# Mutating a Nanobody Against a Thiamine Pyrophosphate Enzyme Domain

The target is the N-terminal domain of a thiamine pyrophosphate (TPP) enzyme from an Acidobacteriota bacterium; enzymes of this family use TPP as a cofactor. The binder is a nanobody, a single antibody domain that reaches its target through three loops, CDR1, CDR2 and CDR3. Residues are numbered sequentially along each chain.

Target sequence: MDAHEFWATLKRRGLRFFSGVPDSTFQGAYSVMANDPDIRYVPAVREDVALAIASATYFTGGLGGVIMQNSGVGNLVNPLTSFNLMYKIPAFLIVGWRGYGGPPNDAPEHWIMGAKTPQFFDLLDVPYAILKPDNLGAAVDHLLADIKERSVPGALLVRSGVIS

Starting binder sequence: QVQLQESGGGLVQPGGSLRLSCAASGTILSRIATGWYRQAPGKERELVASITSRDSIKYAESVEGRFTISRDNVKNTLYLQMNSLKPEDTAMYYCRDFRTDSWGQGTQVTVSS

Here is the predicted structure of the unmutated complex.
């Protein structure tokens, strides 16, 4: 799907503040977000810091997002279990899914997390949805409904090449 | 791998009732949002009813008051109770897992005298 359509869809649903760890996982989609005058982006040095920054928007009446790669999910476990899930602090996680499809797809360092990413979210009872080229509205709306009803973080898993 | 299998369709007279079932494997329905869609000949698929993991329910206006969506977490099965059926309810009915965007093969409902 087009990166401008992706961000327009999220903006229409009130997602206008993002943190994240700068990296090349989202390449063109990252640049579209970073240059959008209607999106406030605050980079962080680590995913747990990014989640803390995004979580702060809840206390001002909003919903913040995090842009990250699945290799960083391990850095979220402590704030998810000790803060967000315990105290019902929502956030919208956009998670690049490196290693999807298993070997030989992607580089070997991504094979284990590629297979285990959904299981990390299931283990912690974090709602997630898988973004496909043709399900953007449905995936985002149903994930946001889960986030709102449970008041917890939820994750949108984005496979390589889905957003261009 | 998520698999969804619909059943319970058939031929019914106007005013009759049917109960559709969607048995799920490879996913846990109590953890996800799911729904029923229908597709009449020559038309696009349309949402009939949806249910969230916390039992929040939405219906299409055309079926509200006549149809009831529910989930059995023990059997891992989604249901659609269809009452007061009308000829315009004639369609192929599909269940959908909104987490993975998986669809069943569908079950035919035909309402005619």
């Amino acid at each position: 799907m087009d990166a401008h359509e992706f961000w327009a869809t999220l903006k229409r649903r009130g997602l206008r503040f993002f943190s994240g760890v700068p990296d090349s996982t989202f390449q063109g989609a990252y640049s579209v977000m970073a240059n959008d005058p209607d999106i406030r982006y605050v980079p962080a040095v680590r995913e747990d810091v990014a989640l803390a920054i995004a979580s702060a928007t809840y206390f001002t009446g909003g919903l913040g997002g995090v842009i990250m790669q699945n290799s960083g999910v391990g850095n979220l476990v402590n704030p998810l279990t000790s803060f967000n899930l315990m105290y019902k602090i929502p956030a919208f996680l956009i998670v690049g899914w490196r290693g999807y499809g298993g070997p030989p797809n992607d580089a070997p360092e991504h094979w284990i997390m590629g297979a285990k990413t959904p299981q990390f979210f299931d283990l912690l009872d974090v709602p997630y949805a898988i973004l496909k080229p043709d399900n953007l509205g449905a995936a985002v709306d149903h994930l946001l409904a889960d986030i709102k009803e449970r008041s917890v973080p939820g994750a949108l898993l984005v496979r390589s090449g889905v957003i261009s | 791998q998520v698999q969804l299998q619909e059943s319970g369709g058939g031929l019914v007279q106007p005013g009759g009732s049917l109960r559709l079932s969607c048995a799920a494997s490879g996913t846990i329905l109590s953890r996800i949002a799911t729904g029923w869609y229908r597709q009449a000949p020559g038309k696009e698929r349309e949402l009939v009813a949806s249910i969230t993991s916390r039992d929040s329910i939405k219906y299409a206006e055309s079926v509200e008051g006549r149809f009831t969506i529910s989930r059995d977490n023990v059997k891992n099965t989604l249901y659609l109770q269809m009452n007061s059926l009308k000829p315009e309810d004639t369609a192929m009915y599909y269940c959908r897992d909104f987490r993975t965007d998986s669809w069943g093969q569908g079950t035919q409902v035909t309402v005619s005298s």

All structures here are computed, and each reported effect rests on how a structure prediction model rates the interface, not on a measurement.

The site on the target combines helices, a strand and the loops between them. One helical stretch offers A138, H142, D146, E149 and R150, a mixture of small, aromatic and charged side chains. The strand residues Y128 and I130 add aromatic and greasy surface, D122 supplies a negative charge, and the loop residues K132, D134 and N135 form a polar edge.

In the starting model, the binder's CDR2 faces the helix: T52 and S56 hydrogen-bond to E149, S53 to D146, and R54 lies against E149 and R150. In CDR1, R31 forms a salt bridge with D122 and A33 rests on H142. In CDR3, F98 also covers H142, R99 pairs with D122 and bonds to Y128 and I130, T100 contacts I130 and K132, and D101 sits over K132 and N135.

Each candidate below changes one or two binder residues in the reference, the best design so far. A candidate replaces the reference only if it is predicted to be better.

## 1. S50->L with D101->S

S50, in the binder's CDR2, makes only marginal contact with H142 of the target. D101, in CDR3, lies against K132 and N135, with the like-charged D134 nearby.

Relative to the reference, the pair of mutations is predicted to weaken the association with the target severely. The model gives no reliable placement for either new side chain. One plausible factor is that serine lacks the negative charge that aspartate presents to K132, but the two mutations are not separated. The starting design remains the reference.

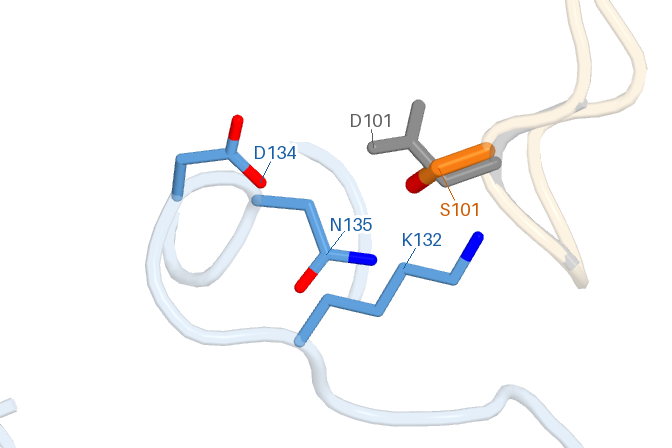
Close-up of D101->S laid onto the earlier pose, with the old side chain in gray, the new one in orange and target residues K132, D134 and N135 in blue. These views use one predicted model apiece and draw its polar contacts as dashes; the description keeps to bonds found in a majority of the models.

## 2. S56->H

S56 sits in CDR2 and hydrogen-bonds to the target's E149. The mutation exchanges a small hydroxyl side chain for a bulkier aromatic ring.

S56->H on this binder is predicted to make it bind the target much more loosely. No trustworthy position emerges for the histidine, so its contacts cannot be described. The likely problem is size: a ring may not fit where serine does. The reference is unchanged.

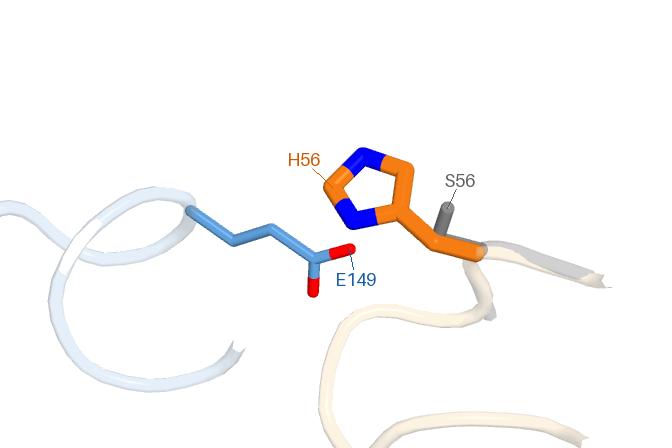
Close-up of S56->H laid onto the earlier pose, with target residue E149.

## 3. S50->T with R54->H

S50 again has little contact with H142. R54, also in CDR2, covers E149 and R150 of the target; its positive charge suits the first and lies close to the like charge of the second.

Against the target, S50->T with R54->H makes for a worse binder by prediction, a plain loss rather than a large one. Neither replacement is placed with confidence. Histidine is smaller than arginine and carries less positive charge, which may leave E149 less well matched, though threonine could also contribute. The candidate is set aside.

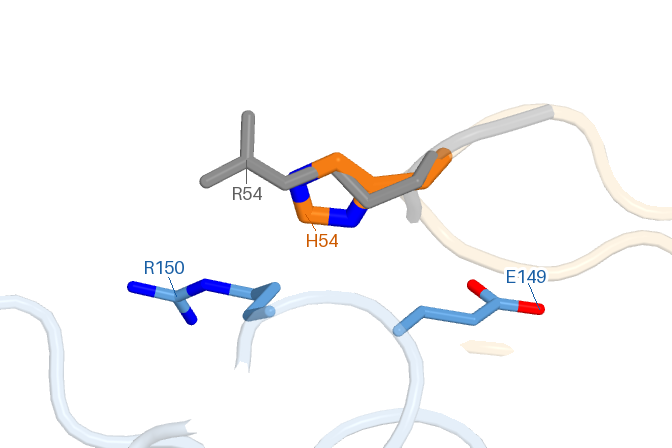
Close-up of R54->H, with target residues E149 and R150.

## 4. T52->D

T52, in the middle of CDR2, both hydrogen-bonds to E149 and lies against it. The mutation puts a carboxylate in place of the hydroxyl.

The T52->D substitution is predicted to reduce affinity for the target by a wide margin. The aspartate has no dependable modelled position. Charge offers a simple inference: a negative side chain here would face the negative E149, with D146 also in the neighborhood. The reference keeps T52.

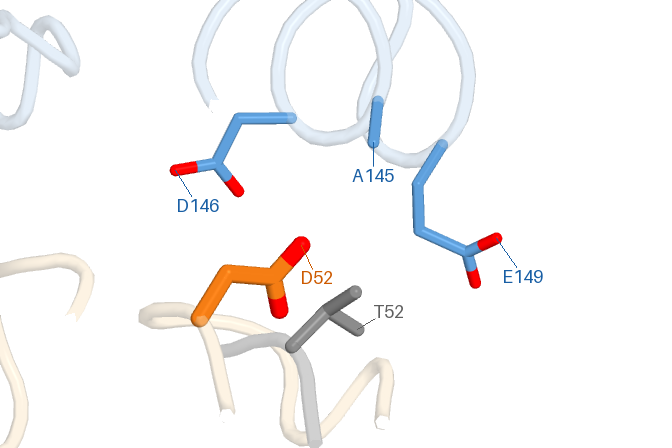
Close-up of T52->D, with target residues A145, D146 and E149.

## 5. T52->D with S56->D

This candidate changes both CDR2 residues that hydrogen-bond to E149, giving each a negative charge.

When T52->D and S56->D are modeled together, the complex with the target is predicted to be strongly destabilized. The new contacts are again unresolved. Two aspartates near E149 would probably add repulsion where the reference has hydrogen bonds. The result does not show how much S56->D costs by itself. The starting design is still the reference.

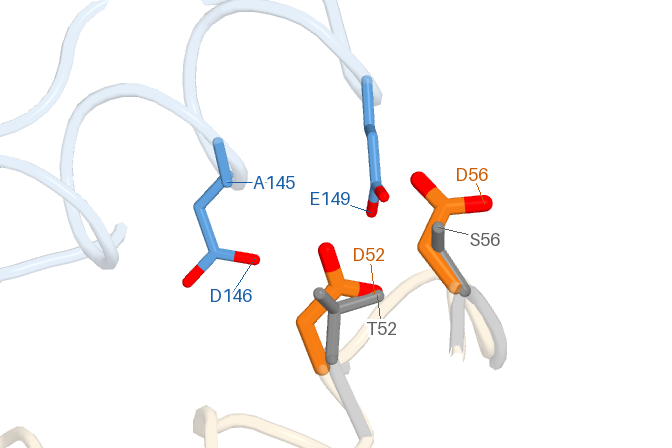
Close-up of T52->D and S56->D laid onto the earlier pose, with target residues A145, D146 and E149.

## 6. S50->D with T100->Y

S50 barely reaches H142. T100, in CDR3, rests on I130, and its backbone hydrogen-bonds to K132.

Following S50->D and T100->Y, this binder is expected to bind the target more tightly. D50 now hydrogen-bonds to H142. Y100 keeps the backbone bond to K132 and the contact with I130, while adding a hydrogen bond to Y128 and packing against it. An aspartate is a natural polar partner for histidine, and tyrosine brings both a ring and a hydroxyl to Y128. Either mutation, or both, could account for the gain. This candidate becomes the new reference, so D50 and Y100 are carried forward.

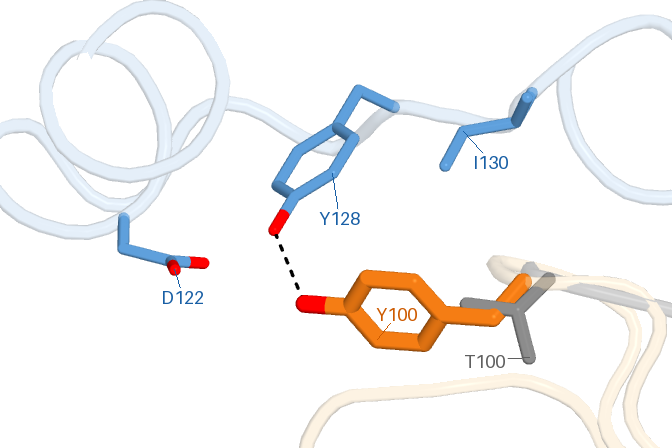
Close-up of T100->Y, with target residues D122, Y128 and I130.

## 7. S56->P with R99->K

S56 still bonds to E149. R99, in CDR3, forms a salt bridge with D122, and its side chain hydrogen-bonds to the backbone of Y128 and packs on that residue. Its own backbone also bonds to the backbone of I130.

Relative to the reference, S56->P with R99->K is predicted to weaken the association with the target greatly. The model settles on no clear arrangement for either residue. Proline has no hydroxyl to offer E149, and lysine, though positive, has fewer hydrogen-bonding groups than arginine. The shares of the two cannot be told apart. The reference stays in place.

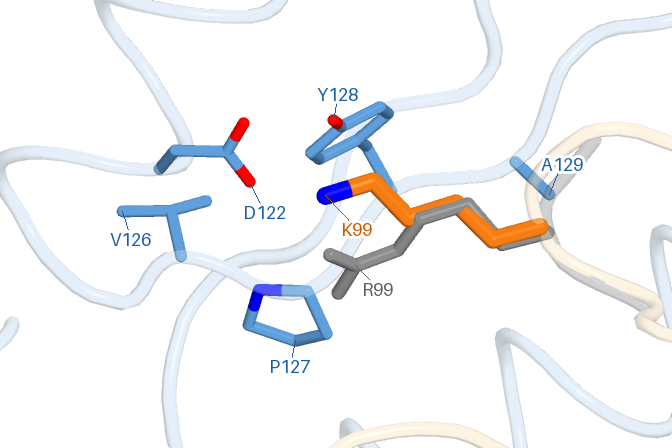
Close-up of R99->K laid onto the earlier pose, with target residues D122, V126, P127, Y128 and A129.

## 8. D50->S with R99->K

Here D50, which hydrogen-bonds to H142, returns to the original serine, and R99, with its links to D122, Y128 and I130, again becomes lysine.

D50->S with R99->K on this binder is predicted to leave it binding the target far more loosely. Contacts for the new pair remain undetermined. The change removes the charged partner of H142 and simplifies the arginine group facing D122 and Y128; either loss may matter, and the test does not divide them. D50 and R99 both remain in the reference.

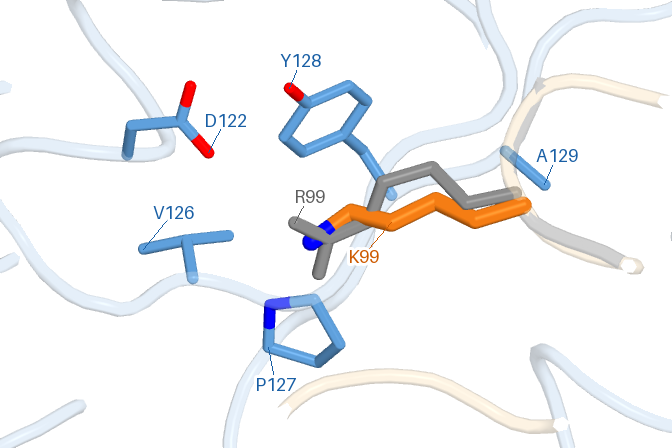
Close-up of R99->K laid onto the earlier pose, with target residues D122, V126, P127, Y128 and A129.

## 9. S56->A with Y100->R

S56 holds its hydrogen bond to E149. Y100 bonds to Y128, packs on Y128 and I130, and hydrogen-bonds to K132 through its backbone.

Against the target, S56->A with Y100->R makes for a much worse binder, according to the prediction. Neither new side chain has a firm modelled position. Alanine lacks the hydroxyl that meets E149, and arginine gives up tyrosine's aromatic ring beside Y128 and I130. Both losses are plausible causes, and they arrive together. The candidate is not carried forward.

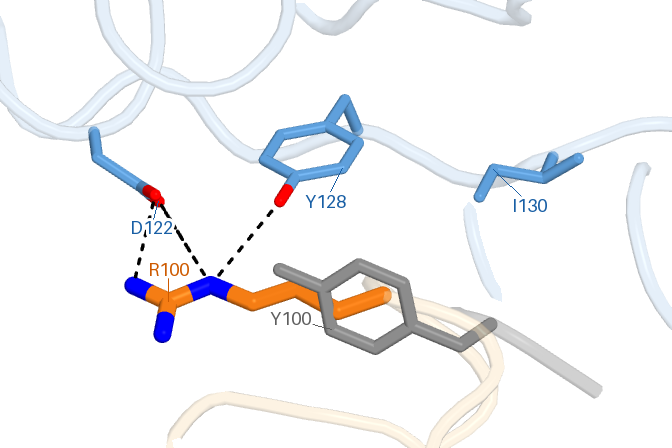
Close-up of Y100->R, with target residues D122, Y128 and I130.

## 10. F98->L with R99->P

F98, in CDR3, packs on A138 and H142. Its neighbor R99 makes the salt bridge to D122 and the bonds to Y128 and I130.

The F98->L and R99->P substitutions are predicted to reduce affinity for the target heavily. No well-defined contacts replace the old ones. Proline has neither the charge to pair with D122 nor the side-chain hydrogen bonds of arginine, which probably hurts; leucine also loses the aromatic ring, with an effect that is not isolated. The reference is retained.

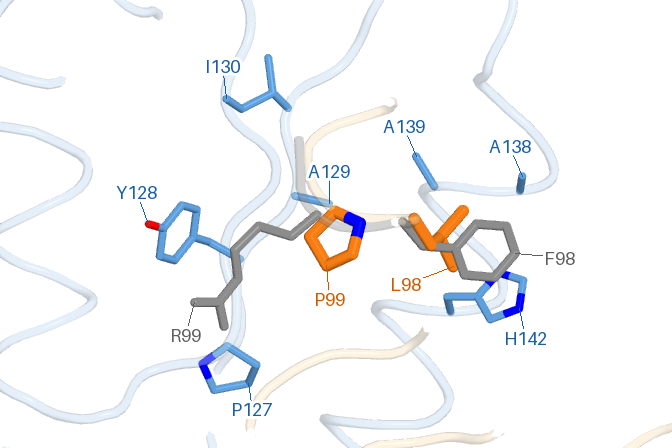
Close-up of F98->L and R99->P laid onto the earlier pose, with target residues P127, Y128, A129, I130, A138, A139 and H142.

## 11. R99->N

R99 is now changed alone. Asparagine is polar but shorter and uncharged, replacing the residue that reaches D122, Y128 and I130.

When R99->N is modeled, the complex with the target is predicted to be badly destabilized. The asparagine cannot be placed reliably. Because nothing else changes, the loss belongs to this position, and the missing positive charge opposite D122 is a reasonable explanation. R99 stays in the reference.

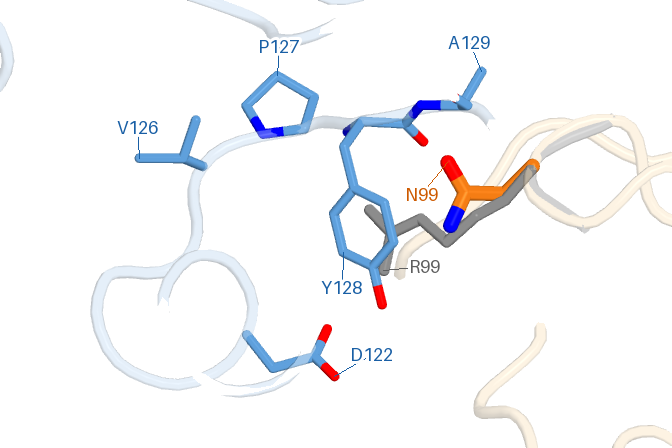
Close-up of R99->N laid onto the earlier pose, with target residues D122, V126, P127, Y128 and A129.

## 12. A33->P

A33, in CDR1, is a small nonpolar residue resting on H142. Proline is also nonpolar, but somewhat larger.

Following A33->P, this binder is expected to bind the target more tightly. P33 still rests on H142, while T52 no longer packs on E149, although its hydrogen bond there persists. The listed contacts therefore do not explain the gain; a slightly larger nonpolar surface against H142 is only a possibility. The candidate becomes the reference, now carrying P33, D50 and Y100.

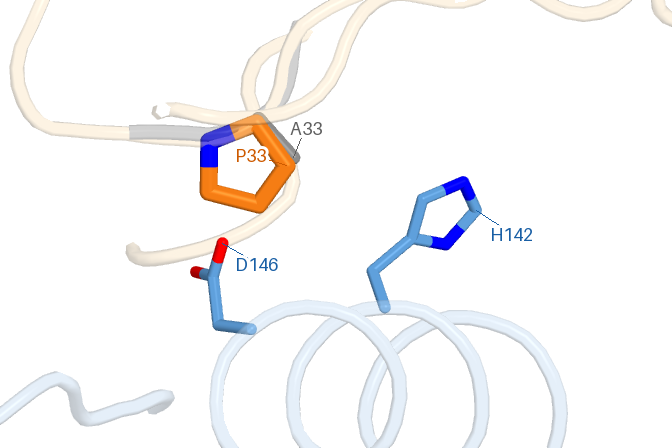
Close-up of A33->P, with target residues H142 and D146.

## 13. S56->G with R96->Q

S56 hydrogen-bonds to E149. R96, at the start of CDR3, has only slight contact with N135 and A138.

Relative to the reference, S56->G with R96->Q is predicted to weaken the association with the target drastically. The model leaves both new residues without a credible set of contacts. Glycine has no side chain with which to bond to E149, a likely handicap, but the loss of R96's charge could also contribute. The reference does not change.

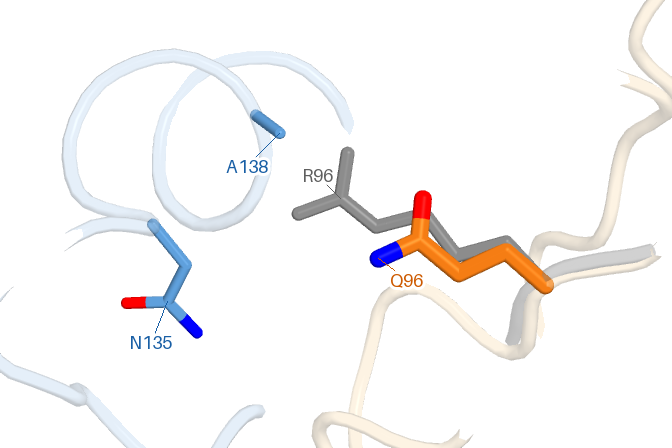
Close-up of R96->Q laid onto the earlier pose, with target residues N135 and A138.

## 14. R54->K with D101->E

Both mutations preserve charge. R54 lies against E149 and R150; D101 contacts K132 and N135, hydrogen-bonds to K132 through its backbone, and sits near D134.

R54->K with D101->E on this binder is predicted to make it bind the target far more loosely. Neither side chain is confidently positioned. Since the charges are kept, their sign cannot explain the result; differences in size and shape may, without showing which position is responsible. R54 and D101 remain.

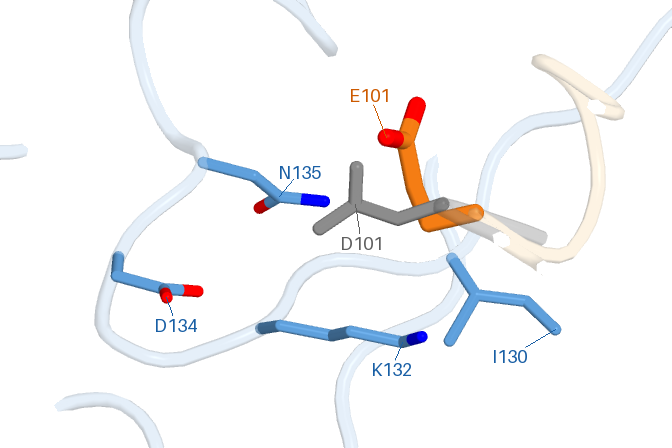
Close-up of D101->E, with target residues I130, K132, D134 and N135.

## 15. R99->Y with Y100->L

R99 provides the salt bridge to D122 and the bonds to Y128 and I130. Y100 hydrogen-bonds to Y128, packs on I130, and bonds to K132 through its backbone.

Against the target, R99->Y with Y100->L makes for a far worse binder in the model's estimate. The replacements' contacts stay unclear. Tyrosine cannot supply arginine's positive charge to D122, and leucine cannot supply a hydroxyl to Y128. Both deficits are likely to count, in unknown proportion. The reference carries on as before.

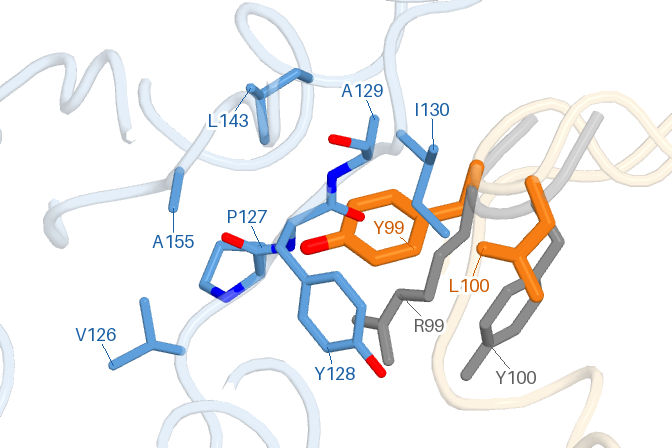
Close-up of R99->Y and Y100->L laid onto the earlier pose, with target residues V126, P127, Y128, A129, I130, L143 and A155.

## 16. R54->Y

R54 covers E149 and R150, and this time it changes alone, from a long positive side chain to an aromatic one.

The R54->Y substitution is predicted to reduce affinity for the target by a large margin. Y54 is placed clearly and still packs on both E149 and R150, so the contacts do not account for the loss. The absence of a positive charge beside E149 is a possible reason. Arginine stays at 54.

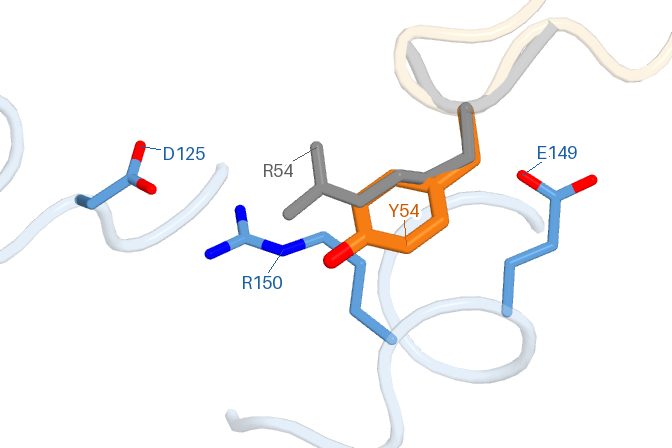
Close-up of R54->Y, with target residues D125, E149 and R150.

## 17. D55->G with F98->Y

D55, in CDR2, has no steady contact with the target. F98 packs on A138 and H142.

When D55->G and F98->Y are modeled together, the complex with the target is predicted to be stabilized. Y98 packs on the same two residues, and G55 still touches nothing consistently. Elsewhere, D50 now also packs on H142, and S53 gains a backbone hydrogen bond to D146. Tyrosine keeps the aromatic ring and adds polarity, which may suit H142, but the share due to glycine is unknown. The candidate becomes the reference.

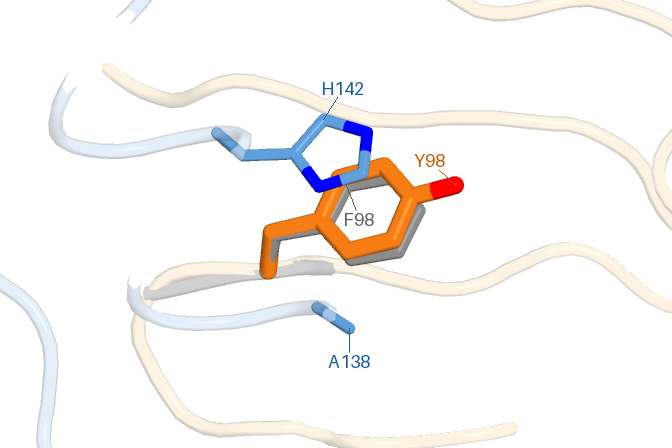
Close-up of F98->Y, with target residues A138 and H142.

## The final design

The last reference is the overall best, and it is predicted to be far better than the starting binder. It differs at five positions: P33, D50, G55, Y98 and Y100.

Final binder sequence: QVQLQESGGGLVQPGGSLRLSCAASGTILSRIPTGWYRQAPGKERELVADITSRGSIKYAESVEGRFTISRDNVKNTLYLQMNSLKPEDTAMYYCRDYRYDSWGQGTQVTVSS

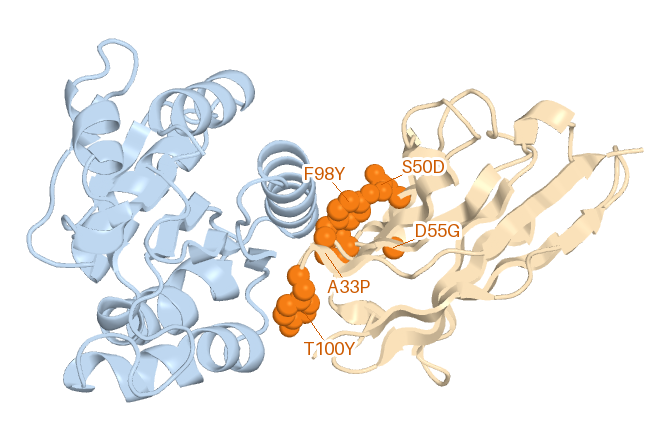
The whole final complex, with the target in pale blue, the binder in pale orange and the side chains that differ from the start as orange spheres.

## What this target wants from a binder

The predictions favor an arginine at 99 above all. It meets D122 and Y128, and every replacement tried is predicted to cost heavily, with asparagine doing so alone. Lysine fares no better, though only in company, so positive charge by itself may not be enough.

Facing E149, they favor small hydroxyl side chains at 52 and 56. Aspartate at 52 and histidine at 56 each fail alone in the model, so added negative charge and bulk are best avoided. Arginine suits 54: tyrosine is predicted to be much worse even with its contacts intact, while the evidence against histidine and lysine is shared with other mutations.

Around H142, the favored set is proline at 33, aspartate at 50 and an aromatic residue at 98. Only the proline is tested alone. At 100, tyrosine serves Y128 and I130 better than arginine or leucine appears to, again from paired changes. At 101, aspartate is the safer choice beside K132, since both alternatives accompany large predicted losses. Whether any of these designs binds in reality remains to be tested.